Designing an antibody Fv against replication factor A protein 3

The target is replication factor A protein 3 from Chloropicon, or possibly one domain of it, a subunit of the complex that coats single-stranded DNA.

Target sequence: MESGMDCSEPTPRVNYDIMQRYIGRKVRLVCKVEEWSGDSLKASTCDGQTVFIKPKQGSQYDTQFVEIEGVVENNTTVQEESYTAFGDSFDMQNYNKLCELSNGPVQELFL

Starting antibody: VH: QVQLQESGPGLVKPSETLSLTCTVSGGSMSGDFWSWIRQPPGKGLEWIGYIFPEVFTNYNPSLKSRVTISVDTAKNQFSLNLNSVTAADTAVYYCARGEVKKRTWKGGYLLMDVWGQGTPVTVSS VL: DIVMTQSPLSLPVTPGEPASMSCRSSQSLLRGKELNLLDWYLQKPGQSPQLLIYLASNRASGVSDRFSGSGSGTNFTLKISRVEAEDVGVYYCMQQAYSPLTFGPGTKVDIK

Computed backbone of the complex, before any changes:
């Protein structure tokens, strides 16, 4: 339950595997832009999986690597709320390690 | 080659749900984007939304709270449900294919060259 | 939403003469430095829309070379080099750069 004054958790940095726990919730996901299909795009994650991004109106992803802050709509799709350009070179392997460390060891409760 | 045909009731009562089906013949639905578009009498075209089969849907925000687009790949069909209709929803409804095309490694687009013939829907008591 | 405008809204023509119409968008439709995500459709009386021009300047399959498209960014033009009776109808521009996909209000071309 959320109110305008609640103490929301920081937006988690996720890879594809971790993202699966956040359907309906806001995440940070670093993407390598692969292919546009009109108003949406196909990208790859730091753990090598395919995702689809629905850009916010007016967003111009002018670098190959972007961080998407957005809501996970389903297992493979994120609606962007904001983005940060990360340039045309980015260490995805090292970032994947960061995602796994920042989300801790598996203490996952099955939901 | 690919052909689209809309079907469904031509008359719907206010507050009820409008349900239409588009049957796709002459090709597979996978890998492409399938749209619904409508045109009120004497007016222009309004995009309702599309489905990328088994991946996601995308809806016009003006209709998002009332619209559902779904696909039945076994029947090679996709459908539109529009809830709680009013007279403002009276229109000709079209389905269309957006074929994914790649021009360069940095870009791709939808070629929307195949449309159904359209089906008129009237919302009236 | 990207607002698309077209002018003129009504364009009376004489067969054999050239015709020109414009489409403007509230934001640039240029992706990268090369792709203008703007398409043109013709809706003949009693028919569904048919694609004429895609990506601002490419003719769709089977479309006469009398039709040409040009423009970039926010301003686009459709030209018919020599109008024929079968060109009567409403011409719509549509943008696919941003969701929702939006159409212009149309330019109605009639024989005078």

The site spans the target's strands and loops from Val33 to Lys42 and Phe52 to Gln64, along with nearby residues such as Glu73 and Thr77. Antibody residues are marked VH or VL and numbered sequentially along each chain. Every structure, gain and loss here is a computational estimate, not a measurement. Each variant is built on the reference, the best design so far.

With VH Lys102→Glu and VL Leu101→Trp, would the starting antibody hold the target more firmly? Yes, more firmly, by prediction. VL Trp101 keeps leucine's contact with target Asp39 and adds a hydrogen bond, while VL Tyr98 gains one to the target's Ser59 backbone. VH Glu102 gives up lysine's salt bridge to target Glu35, though neighboring VH Arg103 pairs with that acid. Neither mutation can be credited alone, and both enter the reference.

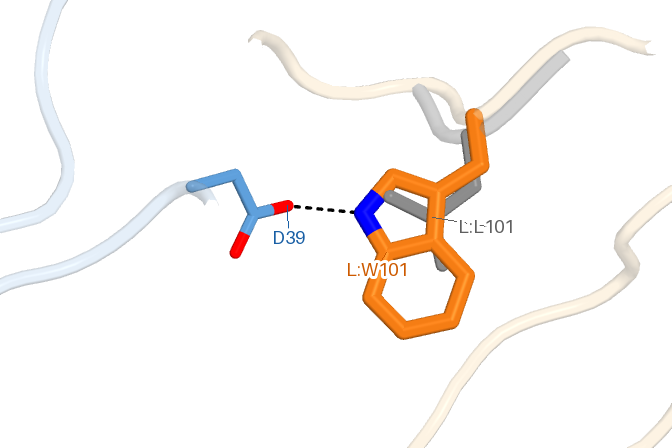
VL Leu101→Trp beside target Asp39, with the old side chain gray, the new one orange and the target blue. Throughout, dashed lines are the polar contacts of just the one model drawn; the discussion ignores those that don't recur across predictions.

Does a variant with VH Thr57→Val, Lys106→Phe and Leu110→Ile at least match the reference? No, it is predicted to fall short. VH 57 keeps its backbone bond to target Lys54, and VH 106 still only grazes target Trp36. VH Ile110, however, loses leucine's fit against target Ser37. Backbone bonds to target Glu34, Gly38 and Asp39 also disappear, suggesting that the binder's loops sit less snugly.

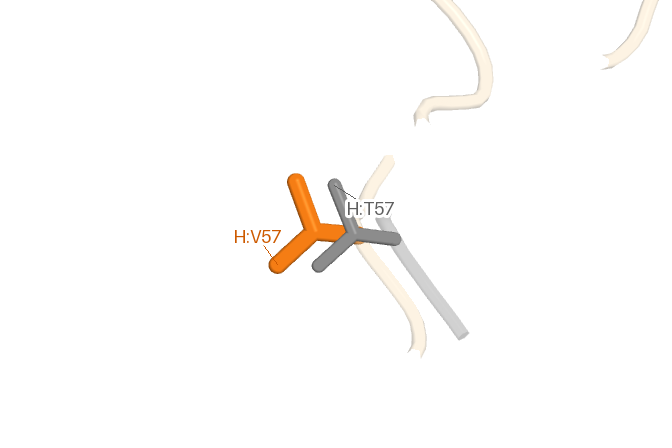
VH Thr57→Val, with no target residue near enough to draw.

If VH Phe33→Tyr, Arg103→Lys and Tyr109→Arg went in, would the complex be more or less stable? Much less stable, in the model. VH Tyr33 adds hydrogen bonds to target Ser37 and Ser40, and VH Lys103 preserves the salt bridge to target Glu35. But VH Arg109 loses tyrosine's light touch on the target, VH Leu110 leaves target Ser37, and backbone bonds to target Gly38 and Asp39 go. The new bonds apparently cannot offset these losses.

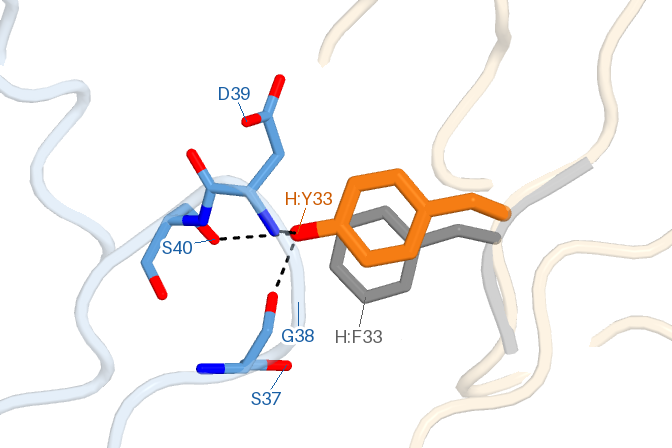
VH Phe33→Tyr with target Ser37, Gly38, Asp39 and Ser40.

Does binding drop with VH Phe52→Leu, VH Leu110→Trp and VL Tyr98→Phe? Yes, predicted binding drops sharply. VH Leu52 no longer reaches the target's own Phe52, and bulky VH Trp110 lies against target Trp36 instead of Ser37. Lacking a hydroxyl, VL Phe98 still meets target Gln57 but loses the hydrogen bonds to target Ser59 and Gln60. Any of the three could contribute.

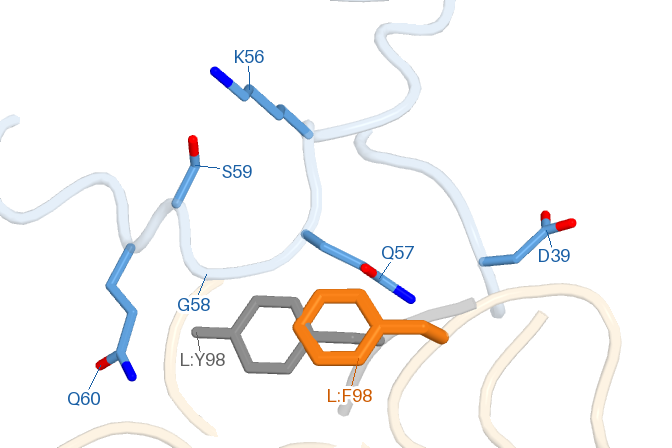
VL Tyr98→Phe beside target Asp39 and Lys56 through Gln60.

Do VL Arg31→Leu and Tyr98→Glu affect binding? They seem to: predicted binding weakens greatly, and the model cannot place the antibody reliably. In the reference, VL Arg31 rests on target Trp36 and bonds to the backbone of target Gly38, which leucine's side chain cannot do. VL Glu98 removes the ring lying along target Gln57 and Gly58 and brings negative charge toward an already acidic site.

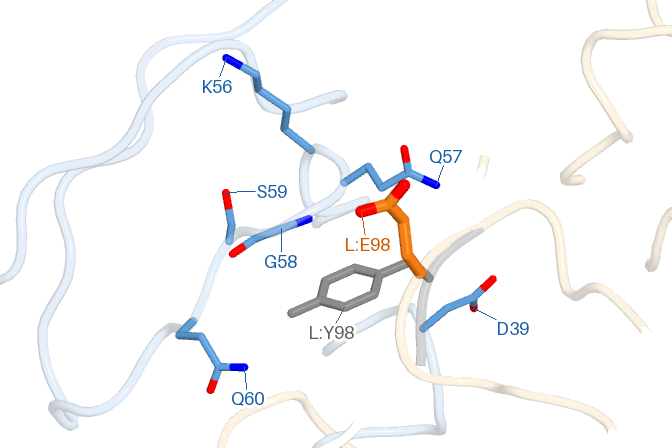
VL Tyr98→Glu overlaid on the reference pose, near target Gln57 through Gln60.

Would VH Phe33→Tyr, Phe56→Gly and Gly107→Tyr give a firmer hold? No, the expected hold is weaker, and the pose shifts. VH Tyr33 bonds to the target backbone at Ser37, Asp39 and Ser40, while VH Tyr107 only brushes target Trp36, as glycine did. VH Gly56 abandons the surface that phenylalanine covered on target Phe52, Lys54 and Thr77. Losing that ring is a plausible cause.

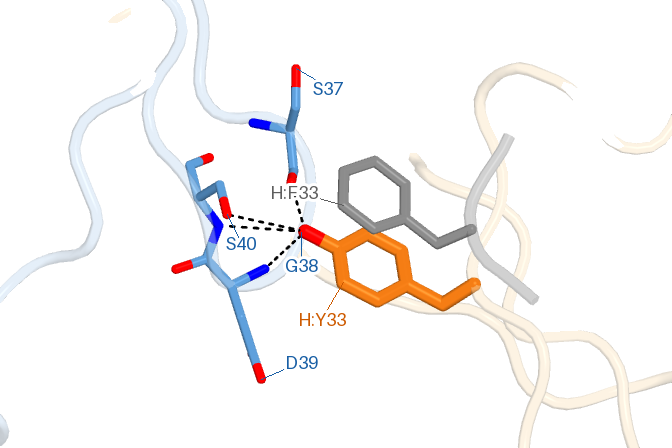
VH Phe33→Tyr alongside target Ser37 through Ser40.

Is the variant with VH Trp105→Lys and Gly107→Leu at least as good as the reference? No, it falls far short in the prediction. VH Trp105 had nestled among target Val33, Glu34, Thr63 and Gln64, its backbone bonded to that of Glu34. The antibody now adopts a different pose, with both new residues just skimming the target around Pro105. A flexible, charged lysine probably cannot replace the broad indole ring.

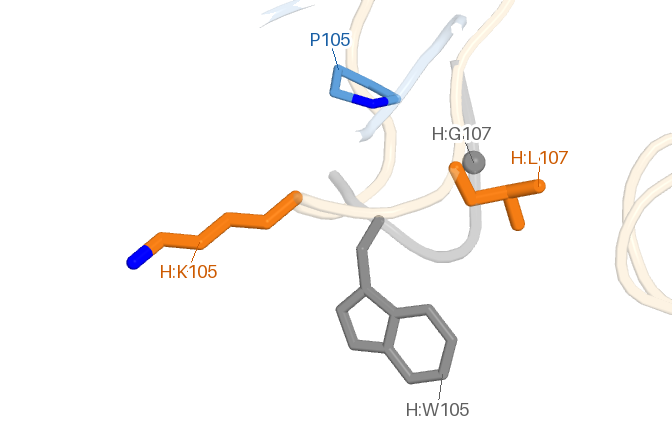
VH Trp105→Lys and Gly107→Leu near target Pro105, with the old binder overlaid on the new pose.

Would VH Trp105→Phe with VL Ala97→Pro make the complex more or less stable? Far less stable, by computation, with no dependable placement. Phenylalanine is aromatic but offers less surface to the target patch around Val33 and Gln64. VL Ala97 had little contact with the target, but proline could distort the adjacent VL Gln96, whose backbone bonds to target Asp39.

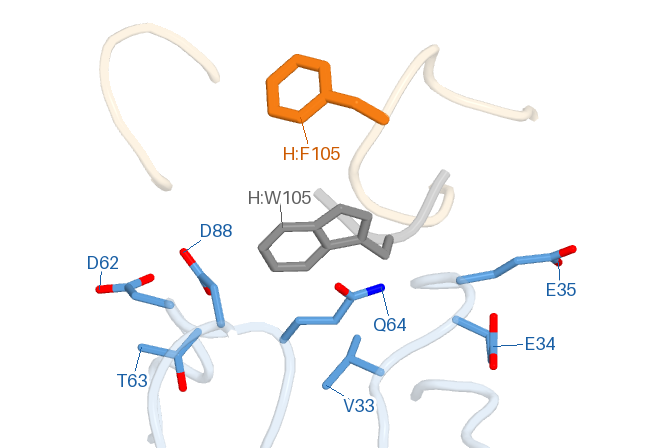
VH Trp105→Phe overlaid on the reference pose, among target Val33 to Glu35 and Asp62 to Gln64.

Does binding fall with VH Trp105→Tyr and VL Ala97→Val? Yes, it is predicted to fall steeply, leaving the pose uncertain. Tyrosine also lacks the shape of tryptophan's fused rings, and valine adds bulk near target Gly38 and Asp39. The recurring losses point toward VH Trp105, though it has not been changed alone.

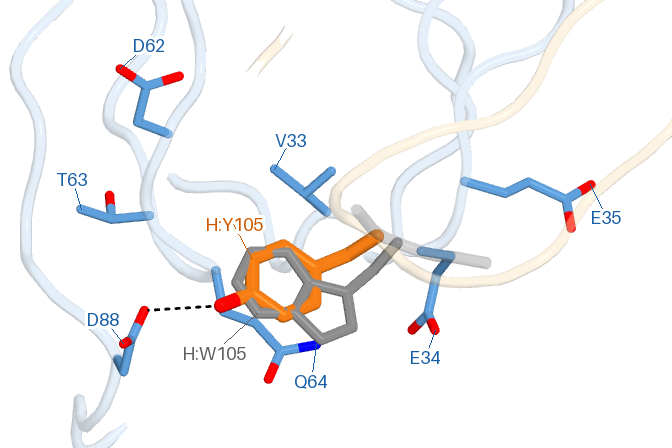
VH Trp105→Tyr with target Val33 to Glu35, Asp62 to Gln64 and Asp88.

Is binding affected by VH Gly108→Ser, VL Tyr98→Phe and VL Pro100→Phe? Apparently so: modelled binding is much weaker, and no convincing complex emerges. VH Gly108 had bonded backbone to backbone with target Gly38, an approach that even a small side chain might hinder. VL 98 again loses its hydroxyl. VL Pro100 had no lasting target contact but may shape its loop.

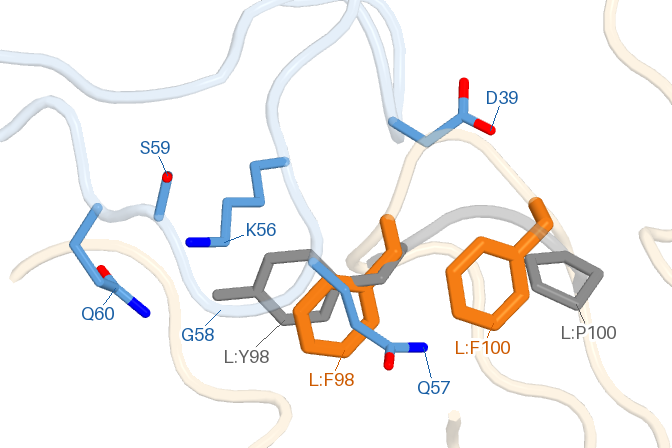
VL Tyr98→Phe and Pro100→Phe overlaid on the reference pose, near target Asp39 and Lys56 through Gln60.

Would the antibody grip more firmly with VH Val100→Pro, VL Glu34→Arg and VL Trp101→Leu? No, far less firmly according to the model, which finds no trustworthy pose. VH Val100 had rested against target Ser37, and proline may bend the base of that loop. VL Glu34 had no consistent target contact, so contacts do not explain its role. VL Leu101 restores the starting residue beside target Asp39, making it a less likely cause.

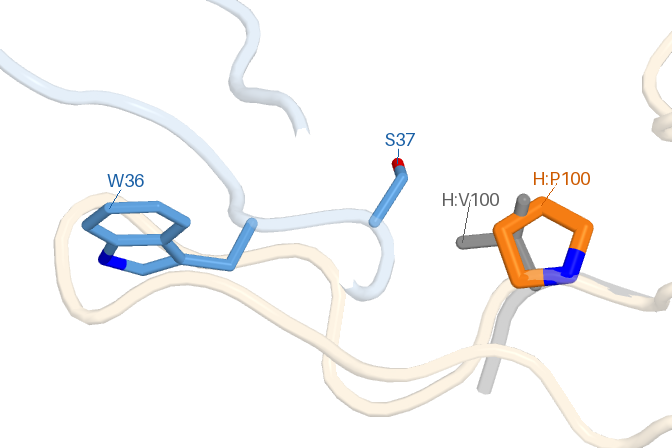
VH Val100→Pro overlaid on the reference pose, beside target Trp36 and Ser37.

Can VH Leu110→His, VL Tyr98→Phe and VL Ser99→Tyr together meet the reference's standard? No, predicted binding falls well below it, and the placement is unclear. Histidine puts a polar ring where leucine met target Ser37, and VL Phe98 has no hydroxyl to offer target Gln60. Tyrosine at VL 99 may crowd target Asp39 and Gln57, which serine only skirted.

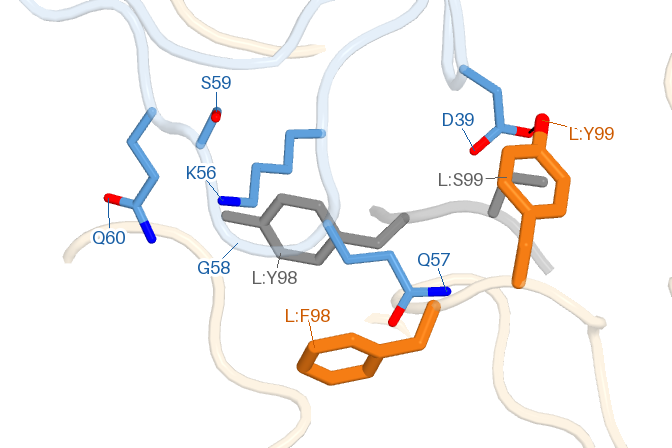
VL Tyr98→Phe and Ser99→Tyr with target Asp39 and Lys56 through Gln60.

With VH Phe33→Tyr, VH Phe52→Ser and VL Trp101→Leu, is the complex more or less stable? More stable, by prediction. VH Tyr33 keeps its contact with target Ser37 and adds a hydrogen bond. VH Ser52 loses touch with target Phe52, but VH Glu54 now lies against that ring and forms a salt bridge with target Lys42, while VH Tyr50 bonds to target Ser40. The smaller serine may make room for this arrangement. VL Leu101 still meets target Asp39, without tryptophan's hydrogen bond. VH Tyr33 also appeared in two weaker variants, so its value may depend on its companions. All three mutations enter the reference.

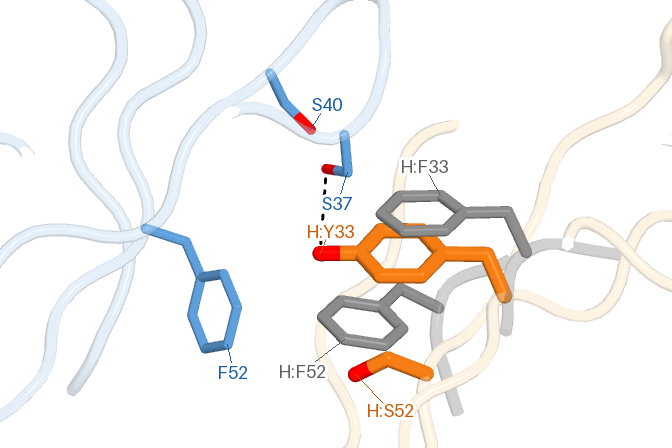
VH Phe33→Tyr and Phe52→Ser with target Ser37, Ser40 and Phe52.

Does binding decline with VH Gly108→Leu, VH Leu110→Tyr and VL Arg31→Asn? Yes, computed binding declines heavily, and no pose is well supported. All three original residues contact the target's Trp36 to Gly38 stretch. The larger VH side chains may crowd it, while asparagine is probably too short to reproduce arginine's reach.

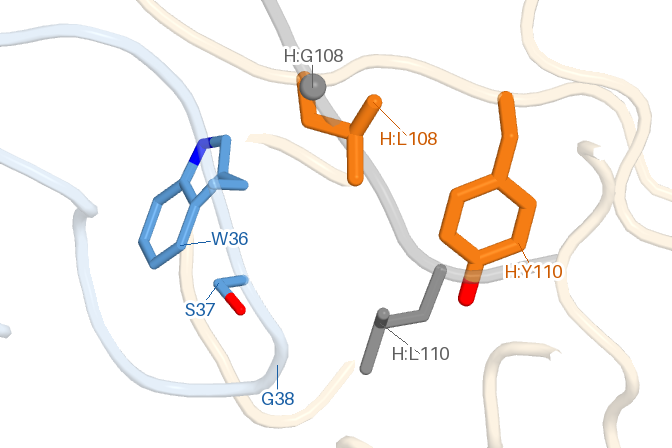
VH Gly108→Leu and Leu110→Tyr beside target Trp36, Ser37 and Gly38.

Do VH Trp105→Tyr and Gly108→Asn change how the antibody binds? It seems so: expected binding weakens severely, with no reliable docking. In this reference, VH Trp105 also touches target Asp62 and bonds through its backbone to target Trp36. Shrinking that ring while adding a side chain opposite target Gly38 plausibly unsettles both of the loop's footholds.

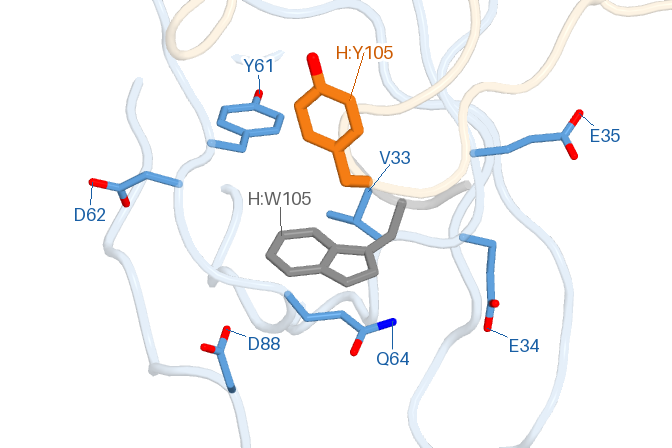
VH Trp105→Tyr overlaid on the reference pose, near target Val33 to Glu35, Tyr61, Asp62 and Gln64.

Would VH Leu110→Arg and VL Ser99→Lys tighten the hold? No, the predicted hold is much looser. Both new side chains form salt bridges with target Asp39, replacing leucine's contact with target Ser37 and serine's with Asp39. Meanwhile, the salt bridge to target Lys42 and the hydrogen bonds to target Ser40 and Lys54 vanish. Two long cations converging on one acid may displace the surrounding interface.

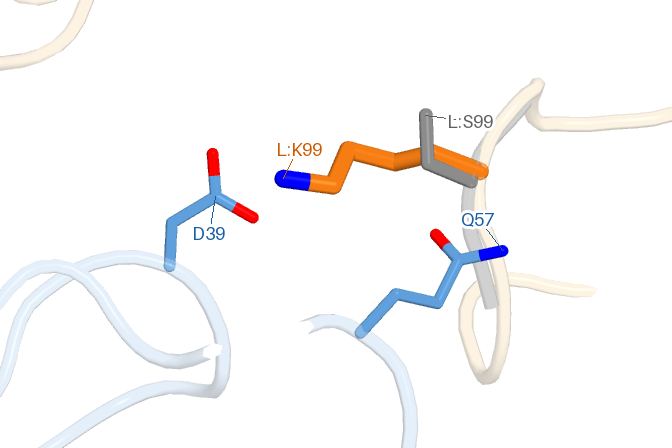
VL Ser99→Lys near target Asp39 and Gln57, with the old binder overlaid on the new pose.

Which design is best overall? It is the one carrying VH Phe33→Tyr, Phe52→Ser and Lys102→Glu, with VL back at its starting sequence. It is predicted to bind far better than the start, with a confidently modelled interface.

Final antibody: VH: QVQLQESGPGLVKPSETLSLTCTVSGGSMSGDYWSWIRQPPGKGLEWIGYISPEVFTNYNPSLKSRVTISVDTAKNQFSLNLNSVTAADTAVYYCARGEVKERTWKGGYLLMDVWGQGTPVTVSS VL: DIVMTQSPLSLPVTPGEPASMSCRSSQSLLRGKELNLLDWYLQKPGQSPQLLIYLASNRASGVSDRFSGSGSGTNFTLKISRVEAEDVGVYYCMQQAYSPLTFGPGTKVDIK

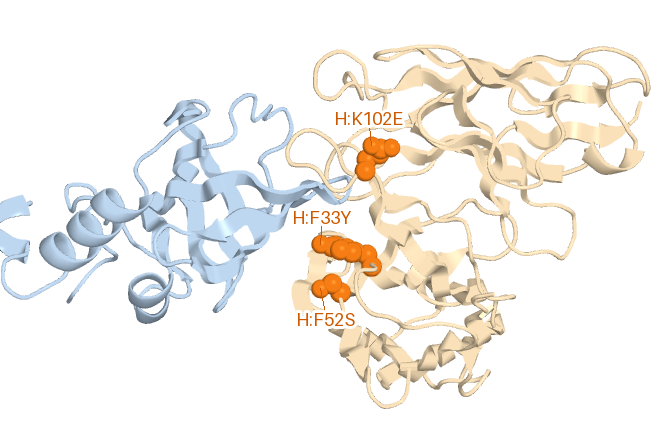
The whole final complex, with the target pale blue, the binder pale orange and side chains that differ from the start as orange spheres.

What does this target want from a binder? Mutations always came in groups, so preferences at single positions are inferences. The predictions favor a close fit around the target's Trp36 to Ser40 stretch: glycine at VH 108 for backbone pairing, valine at VH 100 and leucine at VH 110 against Ser37, and arginine at VL 31 reaching Trp36 and Gly38. Target Asp39 is well served by neutral partners, including VH Tyr50, VH Asn58 and the VL Gln96 backbone.

Around this center, the predictions favor aromatic side chains: VH Trp105 by target Val33 and Gln64, VH Phe56 over target Phe52 and Lys54, and VL Tyr98 with its hydroxyl bonded to target Gln60. VH Tyr33 does well alongside a small VH Ser52. The best model's salt bridges join VH Arg103, Glu54 and Lys64 to target Glu35, Lys42 and Glu73, respectively.

The predictions disfavor shrinking VH Trp105, stripping the ring from VH 56 or the hydroxyl from VL 98, adding a side chain at VH 108, replacing VH Leu110 or VL Arg31, and crowding target Asp39 with positive charge.